The target is an FxLYD domain-containing protein from Streptomyces, possibly just one domain of it: MPWKIARTPFTSISTPANTAEAGRRFDDVKSGVDARDDVRLGTPATASDGRTTVEVTATNSADSAKSFTVEVDFTDRDGKLLDAVVLTVSDVPAGGTGKGTARSTHDLSGDVRAKVPRAVRH

The starting binder is a nanobody: QVQLVESGGGLVQAGDSLRLSCAASGRGFSKHSMGWFRQALGKEREFVAVINGIDGSTYYTDSVKGRFTISRDNAKNTVYLQMNSLKPEDTAVYYCARPIGIYEPPLPYPGDYDYWGQGTQVTVSS

Predicted starting complex, target first:
Amino acid sequence: MPWKIARTPFTSISTPANTAEAGRRFDDVKSGVDARDDVRLGTPATASDGRTTVEVTATNSADSAKSFTVEVDFTDRDGKLLDAVVLTVSDVPAGGTGKGTARSTHDLSGDVRAKVPRAVRH
Amino acid sequence: QVQLVESGGGLVQAGDSLRLSCAASGRGFSKHSMGWFRQALGKEREFVAVINGIDGSTYYTDSVKGRFTISRDNAKNTVYLQMNSLKPEDTAVYYCARPIGIYEPPLPYPGDYDYWGQGTQVTVSS
């Protein structure tokens, strides 16, 4: 439980590069189905190594096993992008759920929020 | 694309009630949190209320607790703000908002939201 974290200036050196990498990851699955309504984010938390994590739950309403490629953007309270990561929740059974954990690529400080701007089922 | 359209604003007297509506169009609505924000002239946009799409739980800023009620009608893709016992301090443009994605935590910050309506004016005279 973080009880005292000093706010640091923006020193993110990879945020634009992380969003470009996310674009490339989604090019690989561009024929899939928009799945944002089937993806749920938990509450962001600070892991013991200082990174921010959030649980991702994908629900597969299809009649066959599917994988989900999910972008998670970490933002401050005003929506400014702090980090972006892409994960795949693989081989979710028909009618089932799958879980993954999004983890920031560097330490984030302050009241960190998480968003899913893109998710594709494939 | 998602579009949000607020309605129900107007000029009322202190102590009156108004009901705002926010109609959502486009892709799905039923699991998403929906929020109301307001912006008085010369001030920053501030949080008013949110209703969670997963469990229907509601959260309010302190100045409206007990007077305002947020609710939703999934069949109509509409969220409402019932505003009772209105005060001149409630005068503002009211906006509804929706995030991209589905979220378990409360969403009390403007940065939690991606789609915004154009707003509806509420003016409360003394």

The site includes the target's helical Arg36 and Asp37, strand residues Arg40, Leu41, Arg113 and Lys115, and loop residues such as Thr43, Arg77 and Val116. The binder meets this largely basic surface mainly through its CDR3 loop. Numbering runs sequentially along each chain, not by an antibody scheme. All structures and outcomes here are computed predictions, and real binding may differ.

What does valine in place of Glu104 do in the binder's CDR3? Predicted binding is far weaker. Glu104 forms a salt bridge with target Arg40 and a backbone hydrogen bond with target Leu41, whereas the variant has no reliable placement. Valine is short and uncharged, so losing the charge pair is a likely cause.

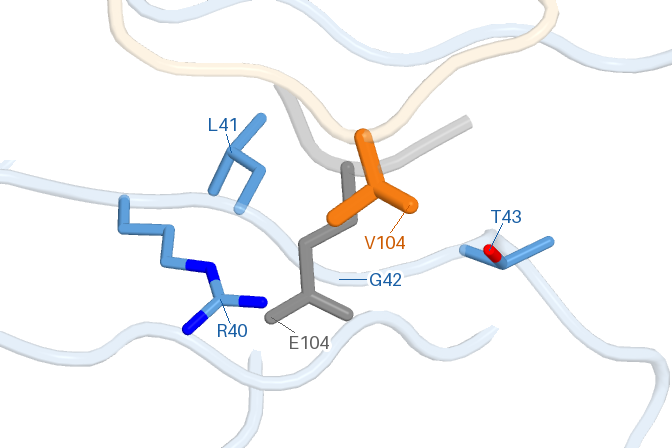
Valine (orange) in place of Glu104 (gray), with target Arg40, Leu41 and Gly42 in blue. Dashes in these pictures mark polar contacts in a single prediction; the description keeps to bonds found in a majority of the models.

How does aspartate in place of the neighbouring Tyr103 fare? It also makes predicted binding far weaker. The tyrosine rests against target Leu41 and Lys115 and hydrogen-bonds to the Val116 backbone. With aspartate no convincing complex emerges, perhaps because a charge sits poorly beside the target's nonpolar leucine.

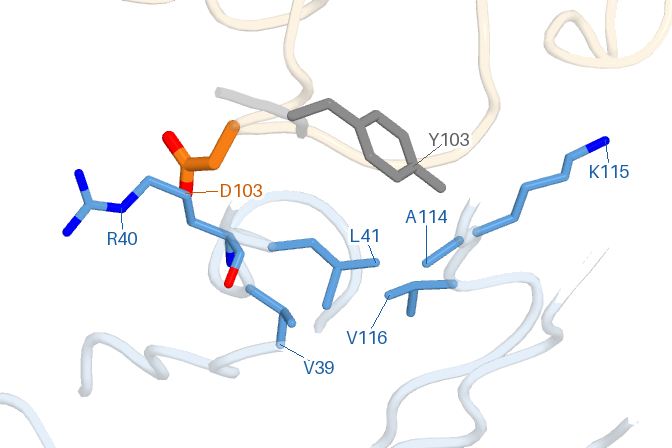
Aspartate in place of Tyr103, overlaid on the earlier pose, with target Leu41, Lys115 and Val116.

What if CDR3 takes glutamate in place of Tyr103, arginine in place of Pro110 and glutamate in place of Asp112? Predicted binding is much weaker. Originally Pro110 grazes target Arg77 and Asp112 pairs with target Arg113; the variant's position is uncertain. An acid at 103 is again a suspect, but these edits cannot be separated.

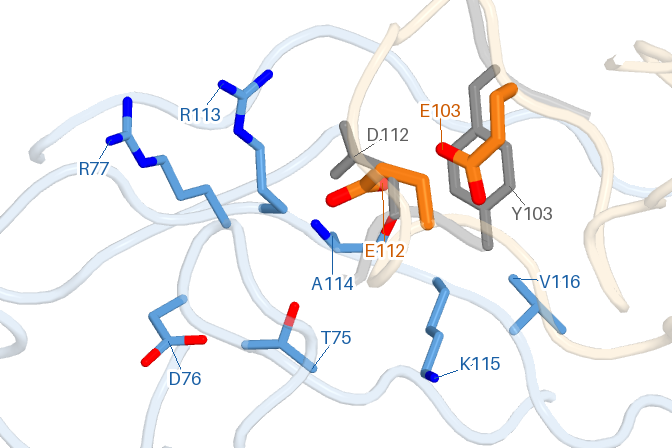
Glutamates in place of Tyr103 and Asp112, with target Arg77, Arg113 and Lys115.

What comes of tyrosine in place of Ile102 in CDR3? The result is far weaker predicted binding. Ile102 lies against target Asp37 and Arg40 while its backbone bonds to that of Leu41. The variant cannot be placed with confidence, possibly because a bulky ring disturbs this close backbone pairing.

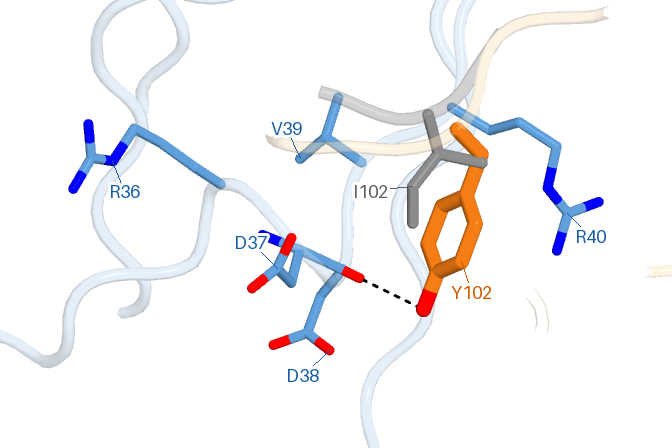
Tyrosine in place of Ile102, with target Arg36, Asp37 and Arg40.

How about phenylalanine in place of His32 in CDR1, with asparagine in place of Gly101 and isoleucine in place of Tyr103 in CDR3? Predicted binding is far stronger, and this variant replaces the start as the running best.

Position 32 trades a hydrogen bond to target Asp37 for packing against it. Where Gly101 only brushes target Arg36, Asn101 reaches target Leu41 and Val116 and hydrogen-bonds to the Val116 backbone. Ile103 keeps the Leu41 contact. Asparagine and isoleucine thus appear to divide the tyrosine's polar and nonpolar jobs, though no single edit can take the credit.

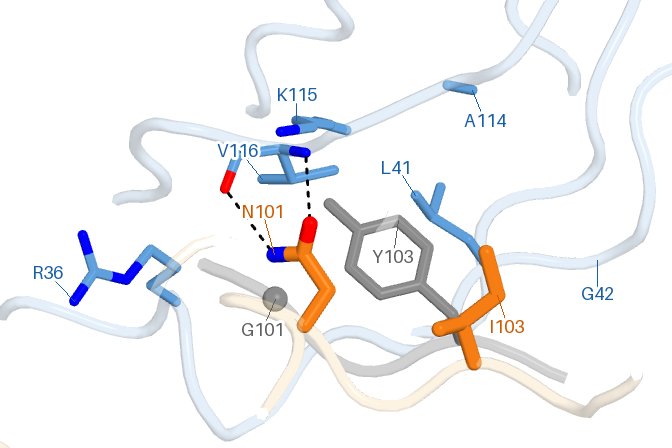
Isoleucine in place of Tyr103 and asparagine in place of Gly101, with target Leu41 and Val116.

Farther along CDR3, what follows from glutamine in place of Tyr109, tryptophan in place of Asp112 and tyrosine in place of Asp114? Predicted binding becomes far weaker, with no dependable pose. In the running best, Tyr109 contacts target Arg77, Asp111 and Arg113, while the binder's two aspartates pair with target Arg113 and Lys115. Removing both acids opposite a basic patch plausibly contributes.

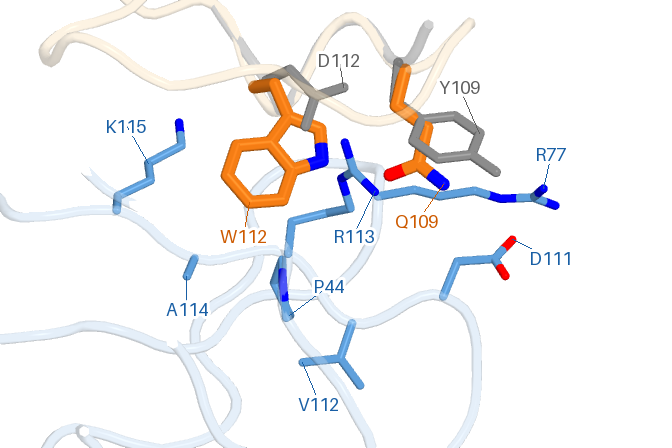
Tryptophan in place of Asp112 and glutamine in place of Tyr109, overlaid on the earlier pose, with target Arg77 and Arg113.

Does glutamine in place of Pro105 in CDR3 change anything? Predicted binding is stronger, and the edit joins the running best. Proline has no consistent contact at this stage, whereas glutamine lies against target Thr43 and Pro44. Its longer reach probably extends the interface onto that loop.

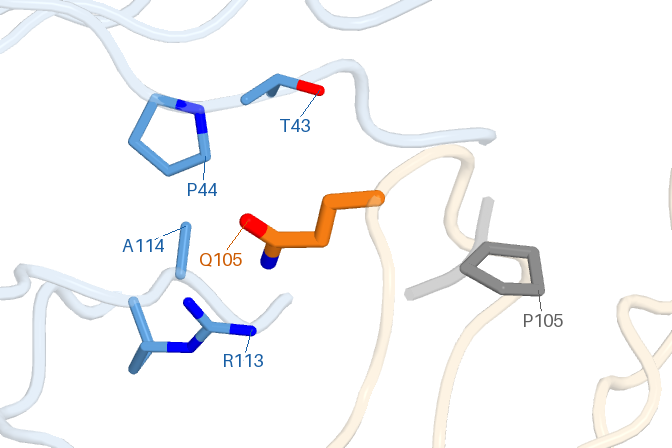
Glutamine in place of Pro105, with target Thr43 and Pro44.

What happens with methionine in place of Phe32, tyrosine in place of Asn101 and leucine in place of Ile103? Together they give far weaker predicted binding and no trustworthy pose. Tyrosine may be too large to reproduce Asn101's hydrogen bond to the target's Val116 backbone, although the edits facing target Asp37 and Leu41 could also be responsible.

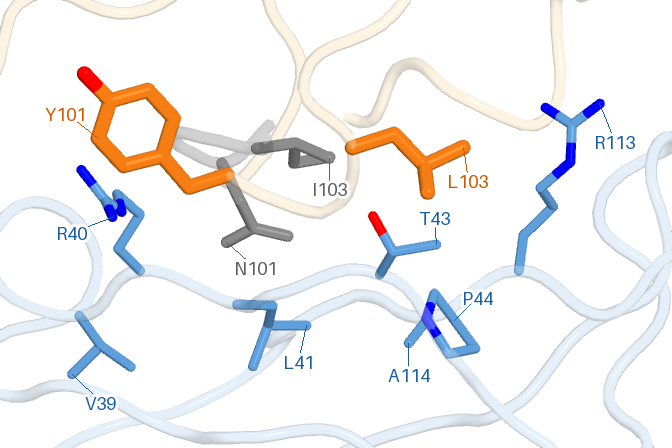
Tyrosine in place of Asn101 and leucine in place of Ile103, with target Arg40, Leu41 and Thr43.

And leucine in place of Phe32, alone in CDR1? Predicted binding is far weaker. Phenylalanine only skims target Asp37 in the running best; leucine makes no lasting contact, and binder Arg27 gains a salt bridge to Asp37. These shifts do not explain so large a loss.

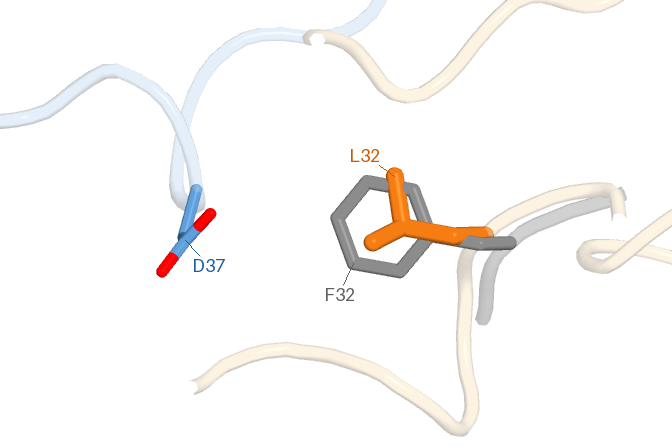
Leucine in place of Phe32, with target Asp37.

What is the effect of valine in place of Ile100 in CDR3? It leaves predicted binding much weaker. Both side chains sit against target Arg36, so the contacts offer no clear reason. Valine is one carbon smaller and may fill the space less well.

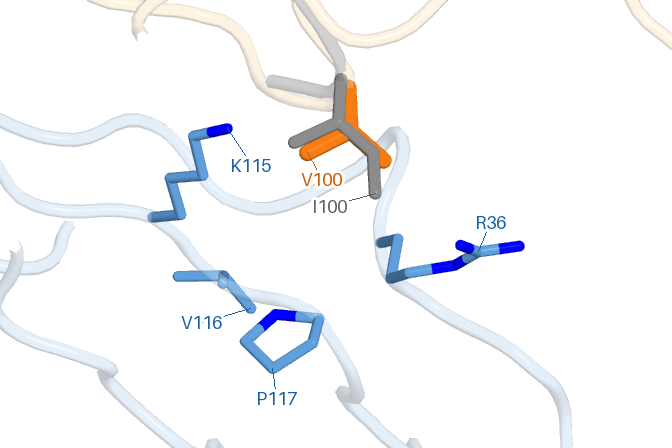
Valine in place of Ile100, with target Arg36 and Lys115.

What about valine in place of Leu107, also in CDR3? Predicted binding is stronger, so this becomes the running best. Either residue makes only glancing contact with target Arg113. Elsewhere, binder Glu104 gains packing against target Leu41 as Ile103 loses it, suggesting an indirect effect through loop shape.

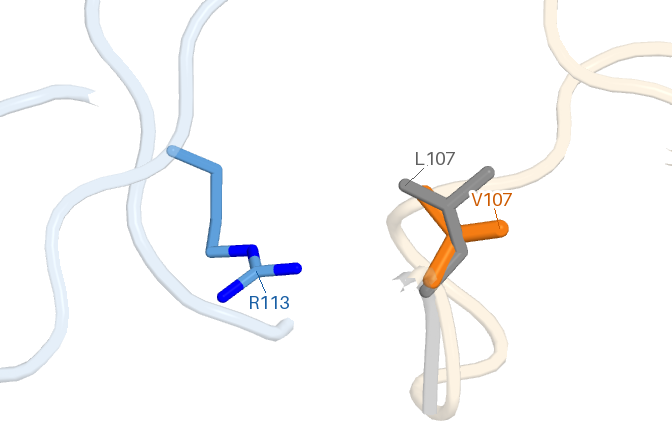
Valine in place of Leu107, with target Arg113.

How does the binder respond to leucine in place of Phe32, methionine in place of Ile54 and histidine in place of Tyr115, one in each CDR? Its predicted binding is far weaker. Met54 preserves the contact with target Arg40, but Leu32 loses target Asp37, and both the Tyr115 hydrogen bond and Ile100's packing with target Arg36 disappear. Leu32 is already costly alone, so the other edits' share is unclear.

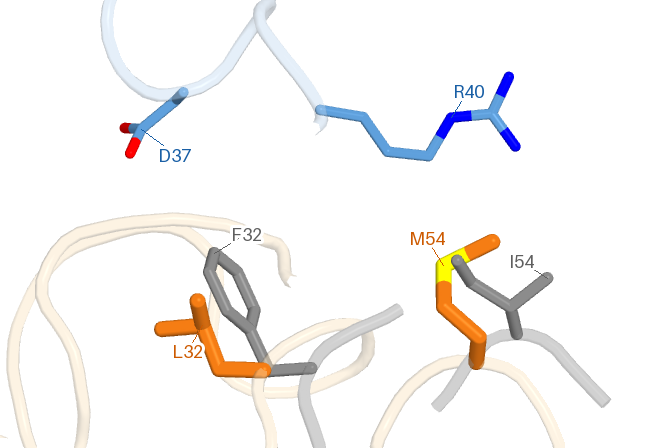
Methionine in place of Ile54 and leucine in place of Phe32, with target Asp37 and Arg40.

What do aspartate in place of Pro106, arginine in place of Tyr109 and lysine in place of Tyr115 do to CDR3? They make predicted binding far weaker, leaving the pose unresolved. In the running best, Pro106's backbone hydrogen-bonds to target Arg113, Tyr109 to target Arg77 and Asp111, and Tyr115 to target Arg36. The new positive charges may be repelled by those arginines.

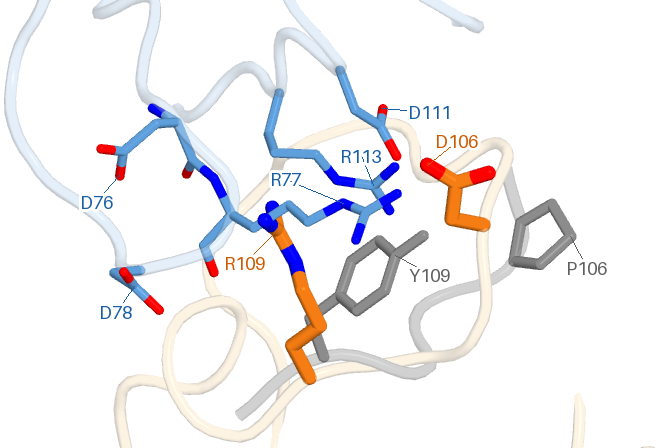
Arginine in place of Tyr109 and aspartate in place of Pro106, overlaid on the earlier pose, with target Arg77, Asp111 and Arg113.

How does aspartate in place of Tyr109 compare with the running best? Predicted binding is weaker. Aspartate forms salt bridges with target Arg77 and Arg113 but gives up the ring's packing and the hydrogen bond to target Asp111. Binder Asn101, Gln105 and Pro106 also lose contacts, and the binder's Glu104 and Glu55 bring like charges close. Matching charge apparently does not make up for the poorer fit.

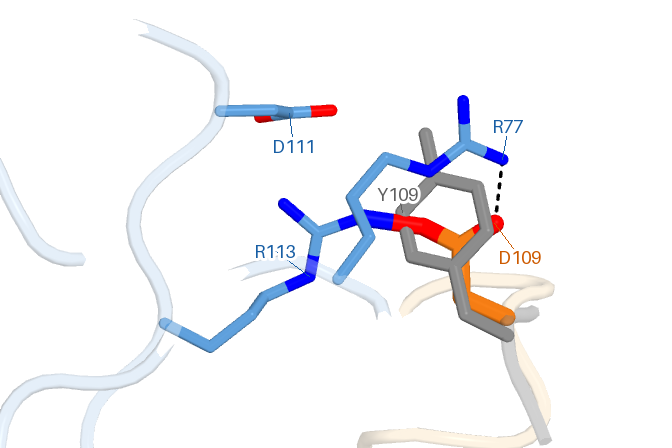
Aspartate in place of Tyr109, with target Arg77, Asp111 and Arg113.

Does leucine in place of Pro108 in CDR3 matter? Predicted binding is about the same, and proline stays. Both residues merely brush target Arg113, which may explain the tolerance, even though binder Glu104 loses its packing with target Leu41 and binder Gly111 its backbone bond with target Arg77.

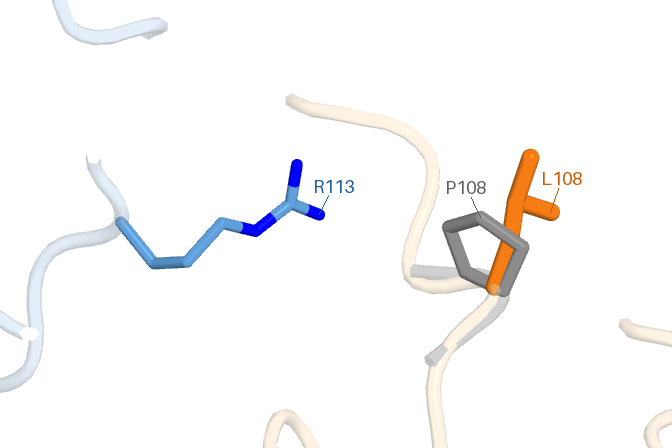
Leucine in place of Pro108, with target Arg113.

What results from tryptophan in place of Ile100, threonine in place of Tyr109 and glutamate in place of Gly111? This CDR3 variant has far weaker predicted binding and no reliable placement. Tryptophan may crowd the space Ile100 fills by target Arg36 and Lys115, and threonine lacks the tyrosine's reach. A side chain at 111 could also disturb glycine's backbone bonds to target Arg77 and Lys115.

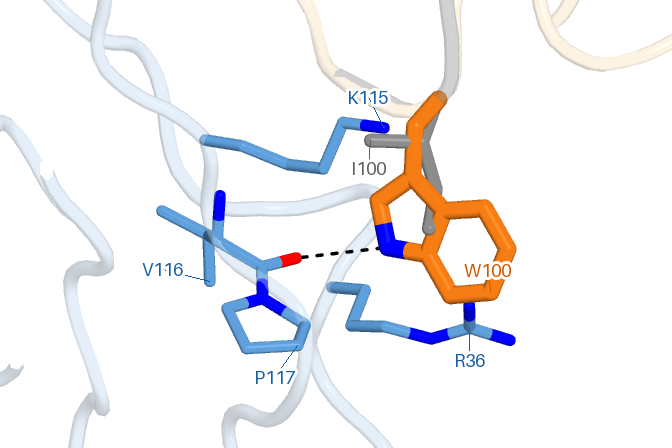
Tryptophan in place of Ile100, with target Arg36, Lys115 and Pro117.

Where does leucine in place of Asp112 in CDR3 lead? Predicted binding is essentially unchanged, and the edit is not kept. The salt bridge to target Arg113 gives way to packing against Arg77 and Arg113, while binder Pro106 and Tyr109 lose their Arg113 contacts and Ile103 regains target Leu41. Arginine has a nonpolar stem, so the new packing may offset the losses.

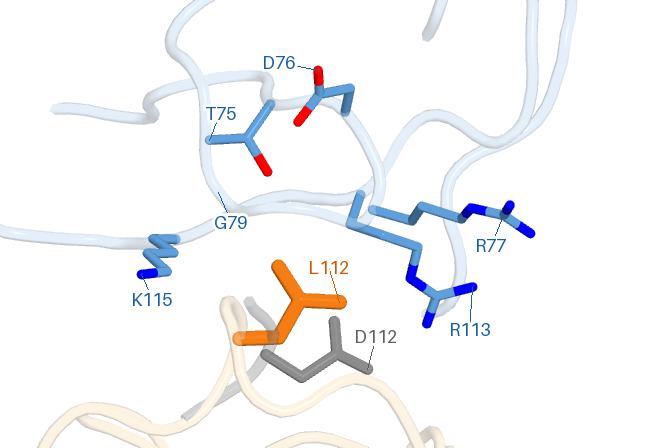
Leucine in place of Asp112, with target Arg77 and Arg113.

The best design overall carries Phe32, Asn101, Ile103, Gln105 and Val107, and its predicted binding is far stronger than that of the start, with a confidently modelled interface. Its sequence is: QVQLVESGGGLVQAGDSLRLSCAASGRGFSKFSMGWFRQALGKEREFVAVINGIDGSTYYTDSVKGRFTISRDNAKNTVYLQMNSLKPEDTAVYYCARPINIIEQPVPYPGDYDYWGQGTQVTVSS

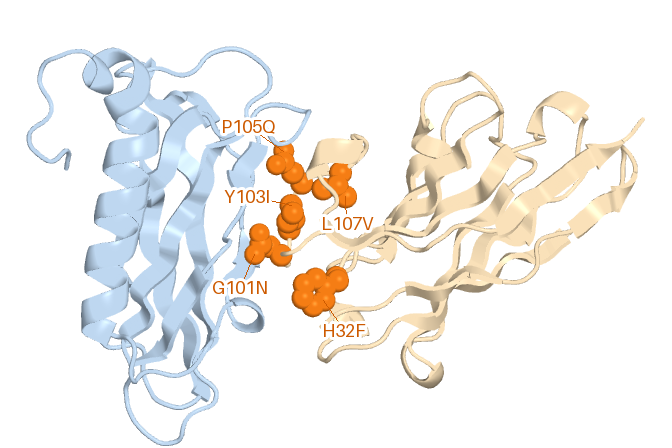
The final complex, with the target pale blue, the binder pale orange and side chains that differ from the start as orange spheres.

The predictions favor a CDR3 that pairs its backbone with target Leu41 through binder Ile102 and Glu104, with the glutamate also engaging target Arg40. Nearby, they favor isoleucine at 100 against target Arg36 and Lys115, and the combination of Phe32, nonpolar Ile103 and an Asn101 that bonds to the target's Val116 backbone. Glutamine at 105 adds reach to target Thr43 and Pro44, while valine at 107 seems to help indirectly. The target patch of Arg77, Arg113 and Lys115 is met by binder Tyr109, the Gly111 backbone and aspartates at 112 and 114, though leucine is tolerated at 112 and 108.

The predictions disfavor acids at binder positions 103 and 109, valine at 100 or 104, tyrosine at 102 and leucine at 32. Basic as this site is, they reward close fit and well-placed hydrogen bonds over simply adding negative charge.